Designing an antibody Fv against a cation-transporting ATPase

The target is a cation-transporting ATPase from Actinomycetes, and the sequence used here may be a single domain of it.

Target sequence: MPTQTFKVAGMTCQHCVASVQEELGELPGVTDVDVSLETGRVAVTSKSEISEEAASAAVREAGYTVAEWPQE

Starting antibody Fv: VH: QVQLVQSGAEVKKPGSSVKVSCKASGGPVSSIAIHWVRQAPGQGLEWMGGIYIPVGLEDYNQRFKGRVTITADESTSTAYMELSSLRSEDTAVYYCARLRFRRYSDEAEVYWGQGTLVTVSS VL: DIVMTQTPLSLSVTPGQPASISCRSSQSLLSSNGKLPLHWYLQKPGQSPQLLIYFASIRESGVPDRFSGSGSGTDFTLKISRVEAEDVGVYYCMQKLHTPLTFGQGTKLEIK

Here is the predicted structure of the unmutated complex.
């Protein structure tokens, strides 16, 4: 199962982290979401890679923004 | 209150296709993941697949081997499930459902459509 | 795929008596955050499924307190302390740890 790591801006509390985790977890095929409040790093484990568009949509639904996505 | 309203019953011949709709209504609906679950007469529940409507991201049960296609129209808040190459054993009630379980806040948002009977007979 | 096995498949209960339904998963349902994404539904005759218990033990709003859920790892139980006529239907457990989402076979509850 692939794990993808990216950065999310604007998370300032554990409720923010929980919101991001829950929205990313709604994406079909996602099995685990790990979030570091201190760094803004998010690691998503899924059955197949998710697109930046899908991750951004879920993060936006949580009220935040994907700041860095590792692919060019 | 959010409701899931499905299209009406259908009678189909073997080898044809069916497309069932599921419209979310009754309030603002953000972050919609919709699941499709079927139930053959007198049988249990079987998950077919799901879709995250904002971007059309799909996941399928491998048991259907590409016979199922799930799509969505975000502008109308409607999901669709199309099952092709129908067989008599596909006779079932087809449900759409929102199955949201918030593991970090211990909340649930669970809604089931009313079901759509699809009968496959020659 | 995670196989969910319910026992018994059928129950006949005198009103006012307790009932117990077991659900066993083929692998642990313990998630990385310590939650158990094992959920219980009741499907009353002619109706869509309705949520009773989620995360193994949390009662959905509006569900009577005579319903309770428990379990850990692979073994889960739904209990009804006093069965009433309105409890008739088929009970399903479902796991939402991994897709494909899978259900138990169902337990039909009838009144004697």
């Amino acid at each position: 199962m692939p794990t993808q790591t990216f950065k999310v801006a604007g998370m300032t509390c554990q409720h923010c982290v929980a919101s991001v985790q829950e929205e990313l977890g709604e994406l079909p095929g996602v099995t685990d979401v790990d979030v570091s409040l201190e760094t803004g790093r998010v690691a998503v484990t899924s059955k197949s890679e998710i697109s930046e568009e899908a991750a951004s949509a879920a993060v936006r639904e949580a009220g935040y923004t994907v700041a860095e996505w590792p692919q060019e | 209150q959010v409701q899931l309203v499905q299209s009406g019953a259908e009678v189909k011949k073997p080898g044809s296709s069916v497309k069932v709709s599921c419209k979310a209504s009754g309030g603002p609906v953000s972050s919609i993941a919709i699941h499709w679950v079927r139930q053959a007469p007198g049988q249990g529940l079987e998950w077919m697949g799901g879709i995250y409507i904002p971007v059309g991201l799909e996941d399928y049960n491998q048991r259907f081997k590409g016979r199922v296609t799930i799509t969505a129209d975000e502008s109308t808040s409607t999901a669709y499930m199309e099952l092709s190459s129908l067989r008599s054993e596909d006779t079932a009630v087809y449900y759409c459902a929102r199955l949201r379980f918030r593991r970090y806040s211990d909340e649930a948002e669970v809604y089931w459509g009313q079901g759509t009977l699809v009968t496959v007979s020659s | 795929d995670i196989v969910m096995t319910q026992t018994p498949l059928s129950l006949s209960v005198t009103p006012g008596q307790p009932a117990s339904i077991s659900c066993r998963s083929s692998q642990s349902l313990l998630s990385s955050n310590g939650k158990l994404p094992l959920h219980w539904y009741l499907q009353k005759p002619g109706q869509s499924p309705q949520l009773l218990i989620y995360f193994a033990s949390i009662r959905e709003s509006g569900v009577p307190d005579r319903f309770s859920g428990s379990g850990s790892g692979t073994d889960f139980t739904l209990k009804i302390s006093r069965v009433e006529a309105e409890d008739v239907g088929v009970y399903y457990c479902m796991q939402k740890l991994h897709t494909p989402l899978t259900f138990g076979q169902g337990t039909k509850l009838e009144i004697k």

The site is largely helical and acidic. The target's E22, E23, E26, E53 and E61 lie in helices, D32 sits in a strand, and loops supply the nonpolar L27, P28 and I50 along with the basic K47. Below, binder residues are marked heavy or light, and all others belong to the target. Numbering runs sequentially along each chain. All structures and effects on binding described here are computed predictions, with no laboratory measurement behind them.

What happens when light T99S removes a methyl group in CDR-L3? The threonine only grazes G29 and K47.

Result: Predicted affinity rises over the starting design, and the mutation is kept. The serine rests against K47 and hydrogen-bonds to it, perhaps because an unbranched side chain can aim its hydroxyl more freely.

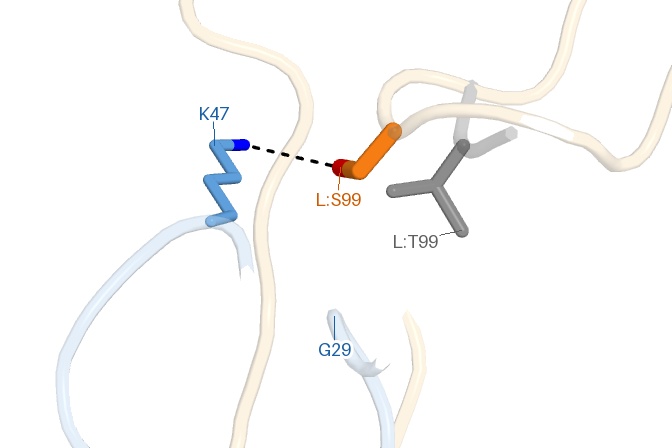
Light T99S beside G29 and K47, with the old side chain in gray, the new one in orange and target residues in blue. Each close-up shows one of several predicted models, with close polar atoms joined by dashes; the description keeps to bonds found in a majority of the models.

What does a larger ring do next door, with light H98W? The histidine lies against the target's M1.

Result: The mutation is predicted to be harmful and is dropped. Tryptophan reaches both M1 and T31, but its bulk may cost more than the added contact returns.

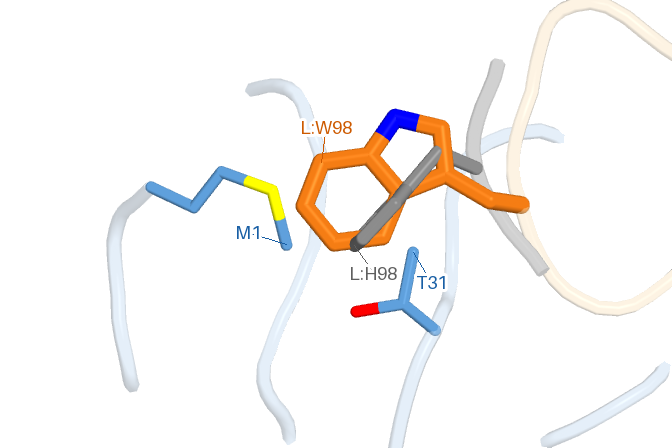
Light H98W beside the target's M1 and T31.

What follows from shortening an acidic side chain in CDR-H3, with heavy E109D? The glutamate has no lasting contact with the target.

Result: This design comes out ahead in the prediction and becomes the best design so far. Aspartate makes no lasting contact either. Elsewhere, heavy L57 meets I50 and heavy D59 meets G29, while light S99 loses its packing with K47. A shift in the loop is possible, but the contacts offer no direct explanation.

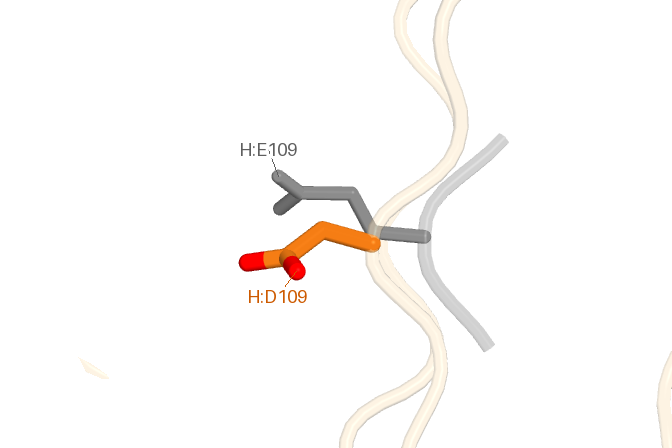
Heavy E109D, with no target residue near enough to draw.

How does light H98W fare on this new background? Here the histidine touches T31.

Result: Predicted affinity falls sharply, so histidine stays. Tryptophan again contacts M1 and T31, and heavy L57 trades A54 for P28. That change on the other chain suggests the large ring may disturb how the Fv sits.

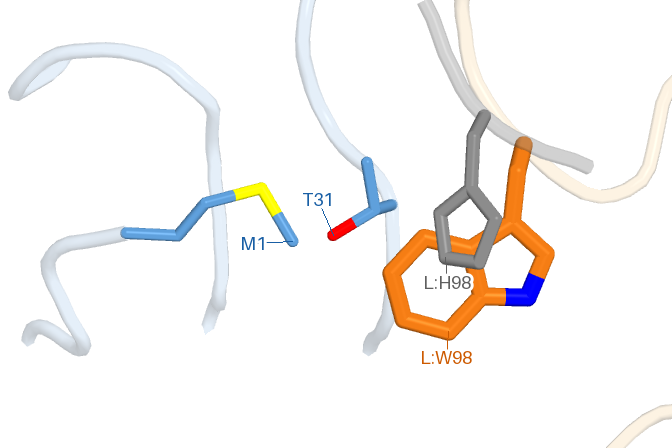
Light H98W with the target's M1 and T31.

What about heavy A33V in CDR-H1 together with heavy E58T in CDR-H2? The alanine brushes E26, and the glutamate brushes P28.

Result: The pair is predicted to be beneficial, and both mutations carry forward. Valine settles against P28, which threonine only skims. Heavy Y52 gains contact with A57 and a hydrogen bond to the A58 backbone, while light H98 loosens from T31. Better nonpolar packing could help, as could less negative charge near an acidic target, but the two effects cannot be separated.

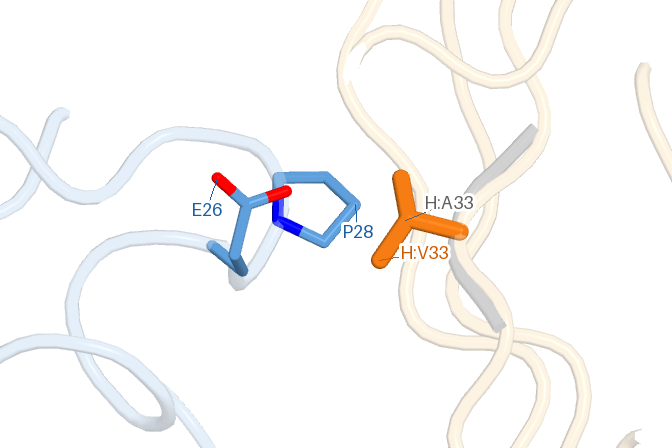
Heavy A33V beside the target's E26 and P28.

What if light S32K in CDR-L1 accompanies light H98W? The serine hydrogen-bonds to D32, and the histidine now just reaches T31.

Result: The design comes out behind the best design so far in the prediction, and neither mutation is kept. Lysine forms a salt bridge with D32, and tryptophan meets M1 and T31. Given its earlier results alone, tryptophan is the likelier cause.

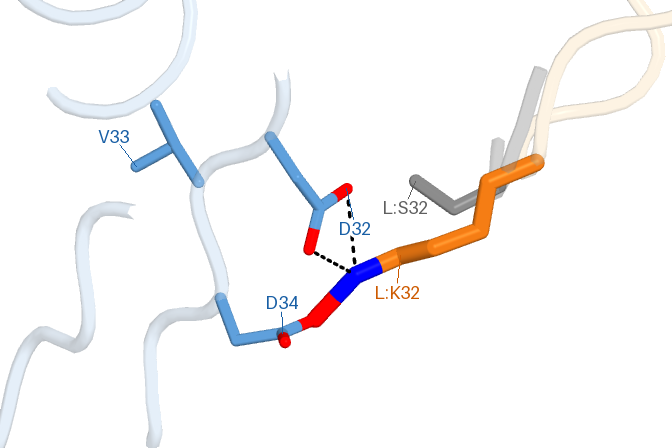
Light S32K near the target's D32, V33 and D34.

How does the interface respond to heavy R100S in CDR-H3? The arginine forms a salt bridge with E23 and leans on E26.

Result: The mutation is predicted to be neutral and is not adopted. Serine hydrogen-bonds to E26, light K96 loses its salt bridge to that residue, and light H98 regains T31. The new contacts may offset the lost charge pairs, or those pairs may contribute little.

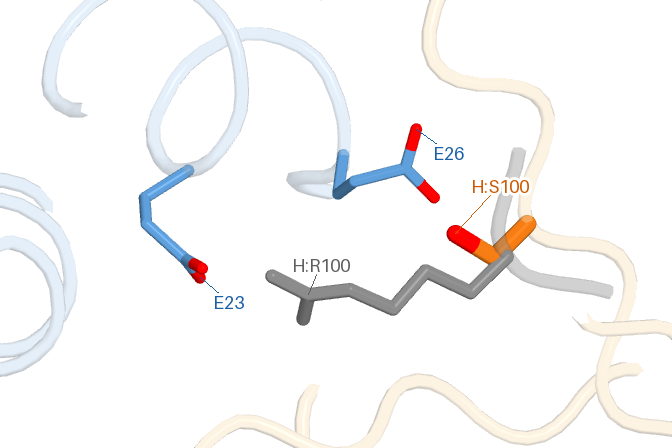
Heavy R100S beside the target's E23 and E26.

What comes of pairing light S32K with light L36N, both in CDR-L1? The serine has its hydrogen bond to D32, while the leucine makes no consistent target contact.

Result: Predicted affinity holds about level, and the best design so far stands. Lysine forms salt bridges with D32 and D34, and asparagine stays off the target. Exposed charges must shed water to pair, which may explain why the bridges bring no evident gain.

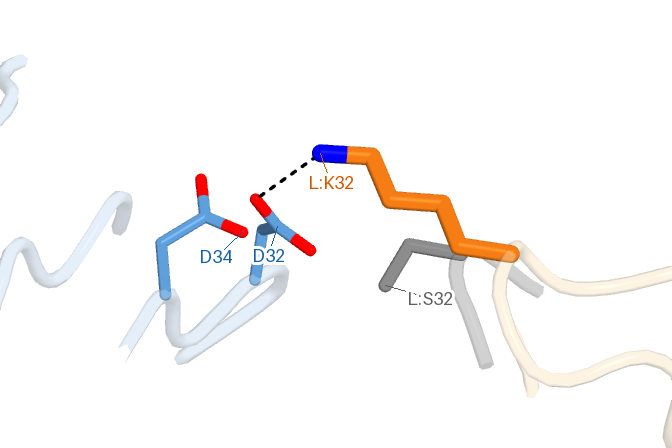
Light S32K beside the target's D32 and D34.

What happens with heavy L57M in CDR-H2 plus heavy R100V? The leucine touches I50, and the arginine pairs with E23 and lies along E26.

Result: Together they are predicted to be tolerated, with no advantage, and are set aside. Methionine spreads across L27, P28, I50 and A54. Valine retains contact with E26 but cannot bridge to E23, and light H98 regains T31. Gains and losses may cancel, although the serine variant already suggests that the arginine is dispensable.

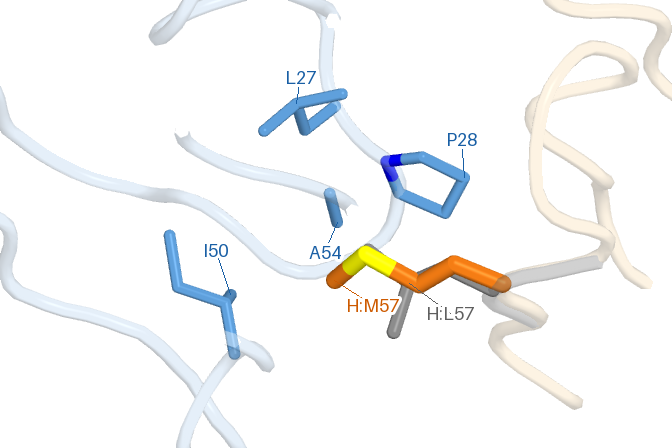
Heavy L57M among the target's L27, P28, I50 and A54.

What does a long, positive side chain do in CDR-H1, with heavy V33R? The valine sits against P28, close to the acidic E26.

Result: The mutation is predicted to be severely damaging and is discarded. Arginine still touches P28 but gains no salt bridge. Heavy S31 loses its packing with E61, heavy L57 loses I50, and heavy D59 loses its hydrogen bond to the G29 backbone. The side chain probably needs more room than is available and displaces its neighbours.

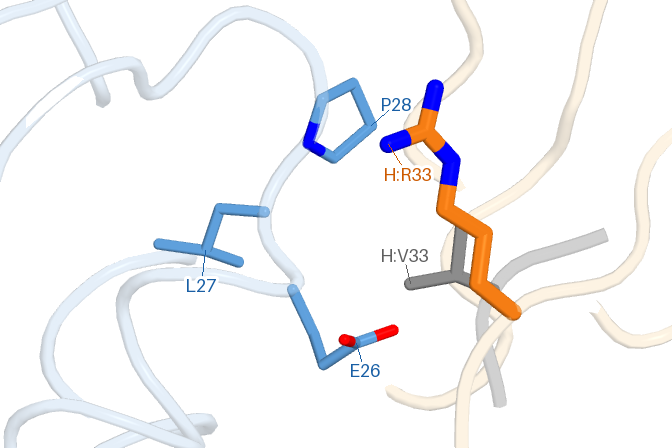
Heavy V33R near the target's E26, L27 and P28.

And what of heavy V33I, which adds just one carbon to the valine resting on P28?

Result: Predicted affinity falls, though less steeply than with arginine, and valine remains. Isoleucine touches E26 as well as P28. This also fits a tight space, where extra contact can mean crowding.

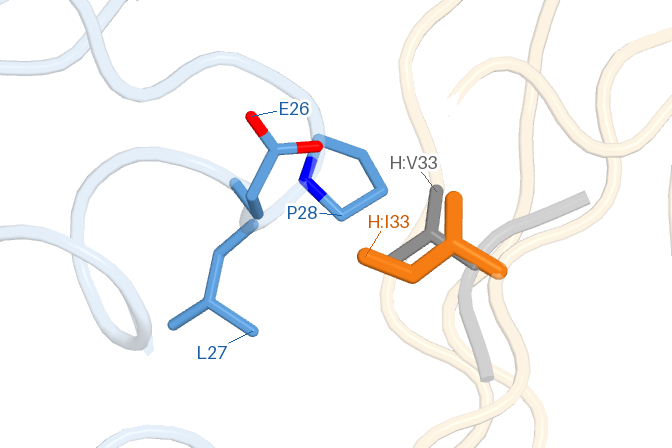
Heavy V33I near the target's E26, L27 and P28.

How do two polar replacements fare, heavy V55Q in CDR-H2 and light L97T in CDR-L3? The valine lies against E53 and A54, and the leucine has no stable target contact.

Result: This design comes out far behind in the prediction and is dropped. Glutamine keeps A54 and hydrogen-bonds to S51 but leaves E53, while threonine grazes T31. Heavy Y52 gains A54, and heavy R100 bridges to E61. Heavy Y104 trades Q21 for H15, and heavy R102 loses its packing with E22. The Fv appears to shift across the site, though neither mutation can be blamed individually.

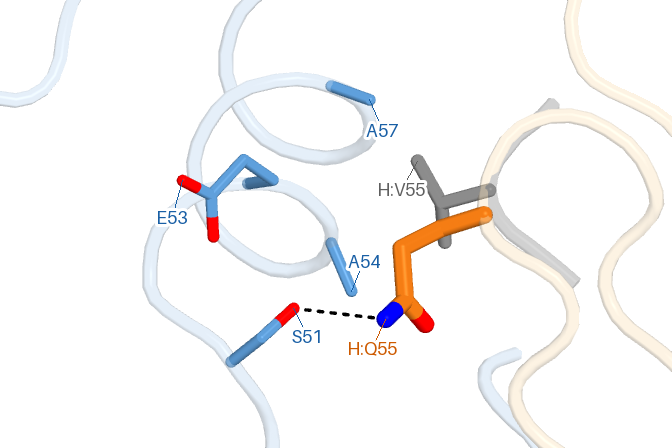
Heavy V55Q with the target's S51, E53, A54 and A57.

What is the effect of removing a charge in CDR-L3, with light K96N? The lysine forms a salt bridge with E26.

Result: The change is predicted to be harmless but brings no gain, so lysine stays. Asparagine makes no persistent target contact, which suggests the bridge adds little.

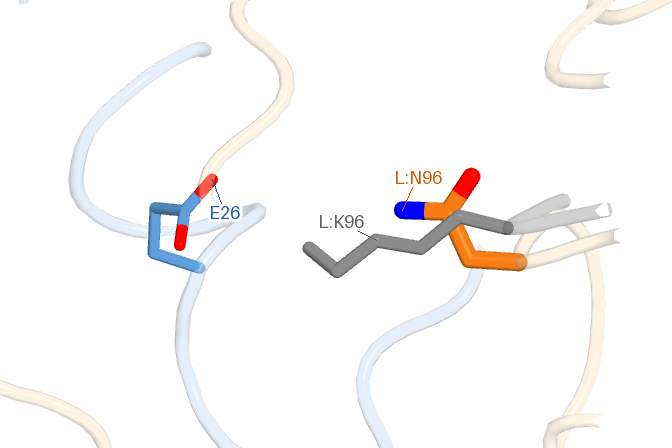
Light K96N beside the target's E26.

What happens when heavy Y104V takes an aromatic ring out of CDR-H3? The tyrosine covers A18, Q21 and E22, hydrogen-bonds to Q21 and has a backbone hydrogen bond to E22.

Result: Predicted affinity is essentially unchanged, and tyrosine is retained. Valine touches H15, A18 and E22 and preserves the backbone bond. Heavy R100 gains salt bridges to E22 and E26, while heavy Y60 loses its backbone bond to K47 and heavy R102 its packing with E22. The backbone bond and modest nonpolar contact may be enough here.

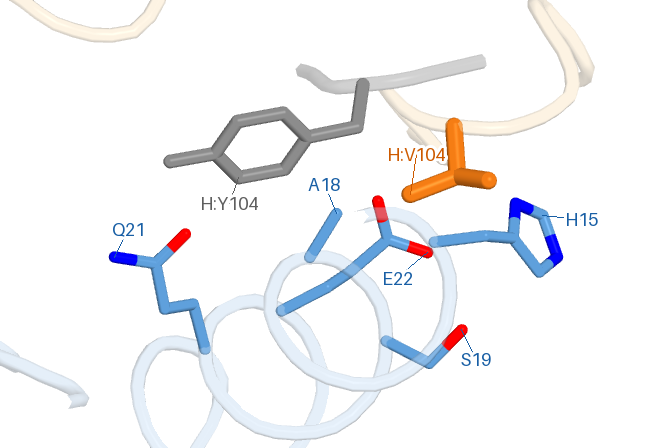
Heavy Y104V with the target's H15, A18, S19, Q21 and E22.

What does swapping a methyl for a hydroxyl do, with heavy V55T? The valine contacts E53 and A54.

Result: The mutation is predicted to be neutral and is not carried forward. Threonine keeps both contacts, while heavy Y52 gains A54 and light H98 gains T31. A compact, branched shape may matter more here than strict hydrophobicity.

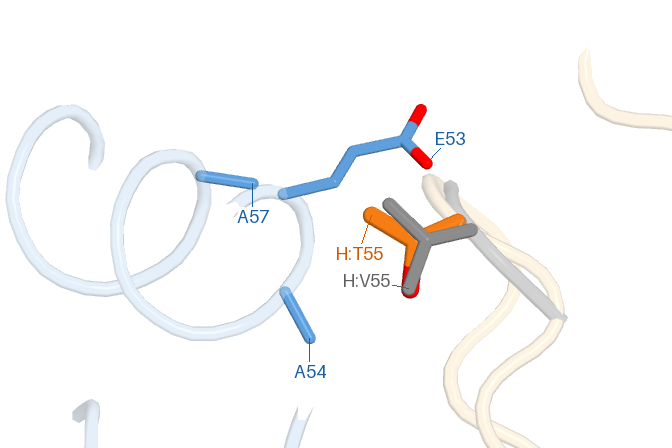
Heavy V55T beside the target's E53, A54 and A57.

The best design overall carries light T99S with heavy A33V, E58T and E109D. It comes out far ahead of the start in the prediction, and its interface is modelled with confidence.

Final design: VH: QVQLVQSGAEVKKPGSSVKVSCKASGGPVSSIVIHWVRQAPGQGLEWMGGIYIPVGLTDYNQRFKGRVTITADESTSTAYMELSSLRSEDTAVYYCARLRFRRYSDEADVYWGQGTLVTVSS VL: DIVMTQTPLSLSVTPGQPASISCRSSQSLLSSNGKLPLHWYLQKPGQSPQLLIYFASIRESGVPDRFSGSGSGTDFTLKISRVEAEDVGVYYCMQKLHSPLTFGQGTKLEIK

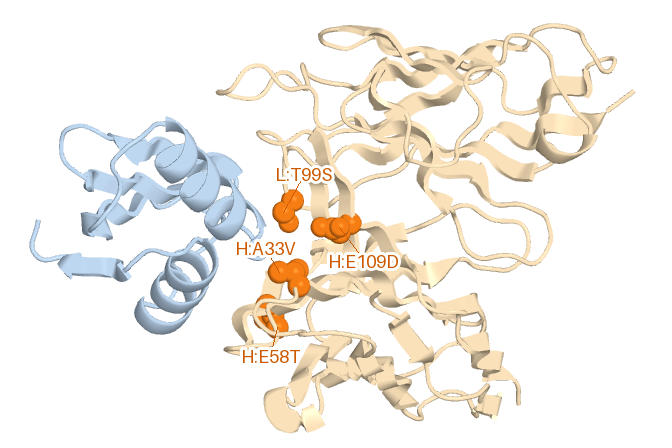
The final complex, with the target in pale blue, the binder in pale orange and side chains that differ from the start as orange spheres.

What, then, does this target want from a binder? The predictions favor a closely fitted, mostly nonpolar centre: heavy V33 on P28, the ring of heavy Y52 over L27, P28 and A57, heavy L57 on I50, and valine or threonine at heavy 55 against E53 and A54. Beside it, they favor a small hydroxyl side chain at light 99 facing K47, which heavy D59 also engages through a salt bridge. Heavy Y52 and heavy D59 are never varied, so their importance is inferred from contacts alone. Away from the target, aspartate is preferred to glutamate at heavy 109.

The predictions are more permissive along the acidic helix bearing E22, E23 and E26. Heavy 104 accepts tyrosine or valine with its backbone bond intact, and the positive charge at either heavy 100 or light 96 can go. They disfavor tryptophan at light 98, the larger isoleucine and especially arginine at heavy 33, and heavy V55Q combined with light L97T. Acidic as this surface is, the predictions favor side chains of fitting size over additional salt bridges.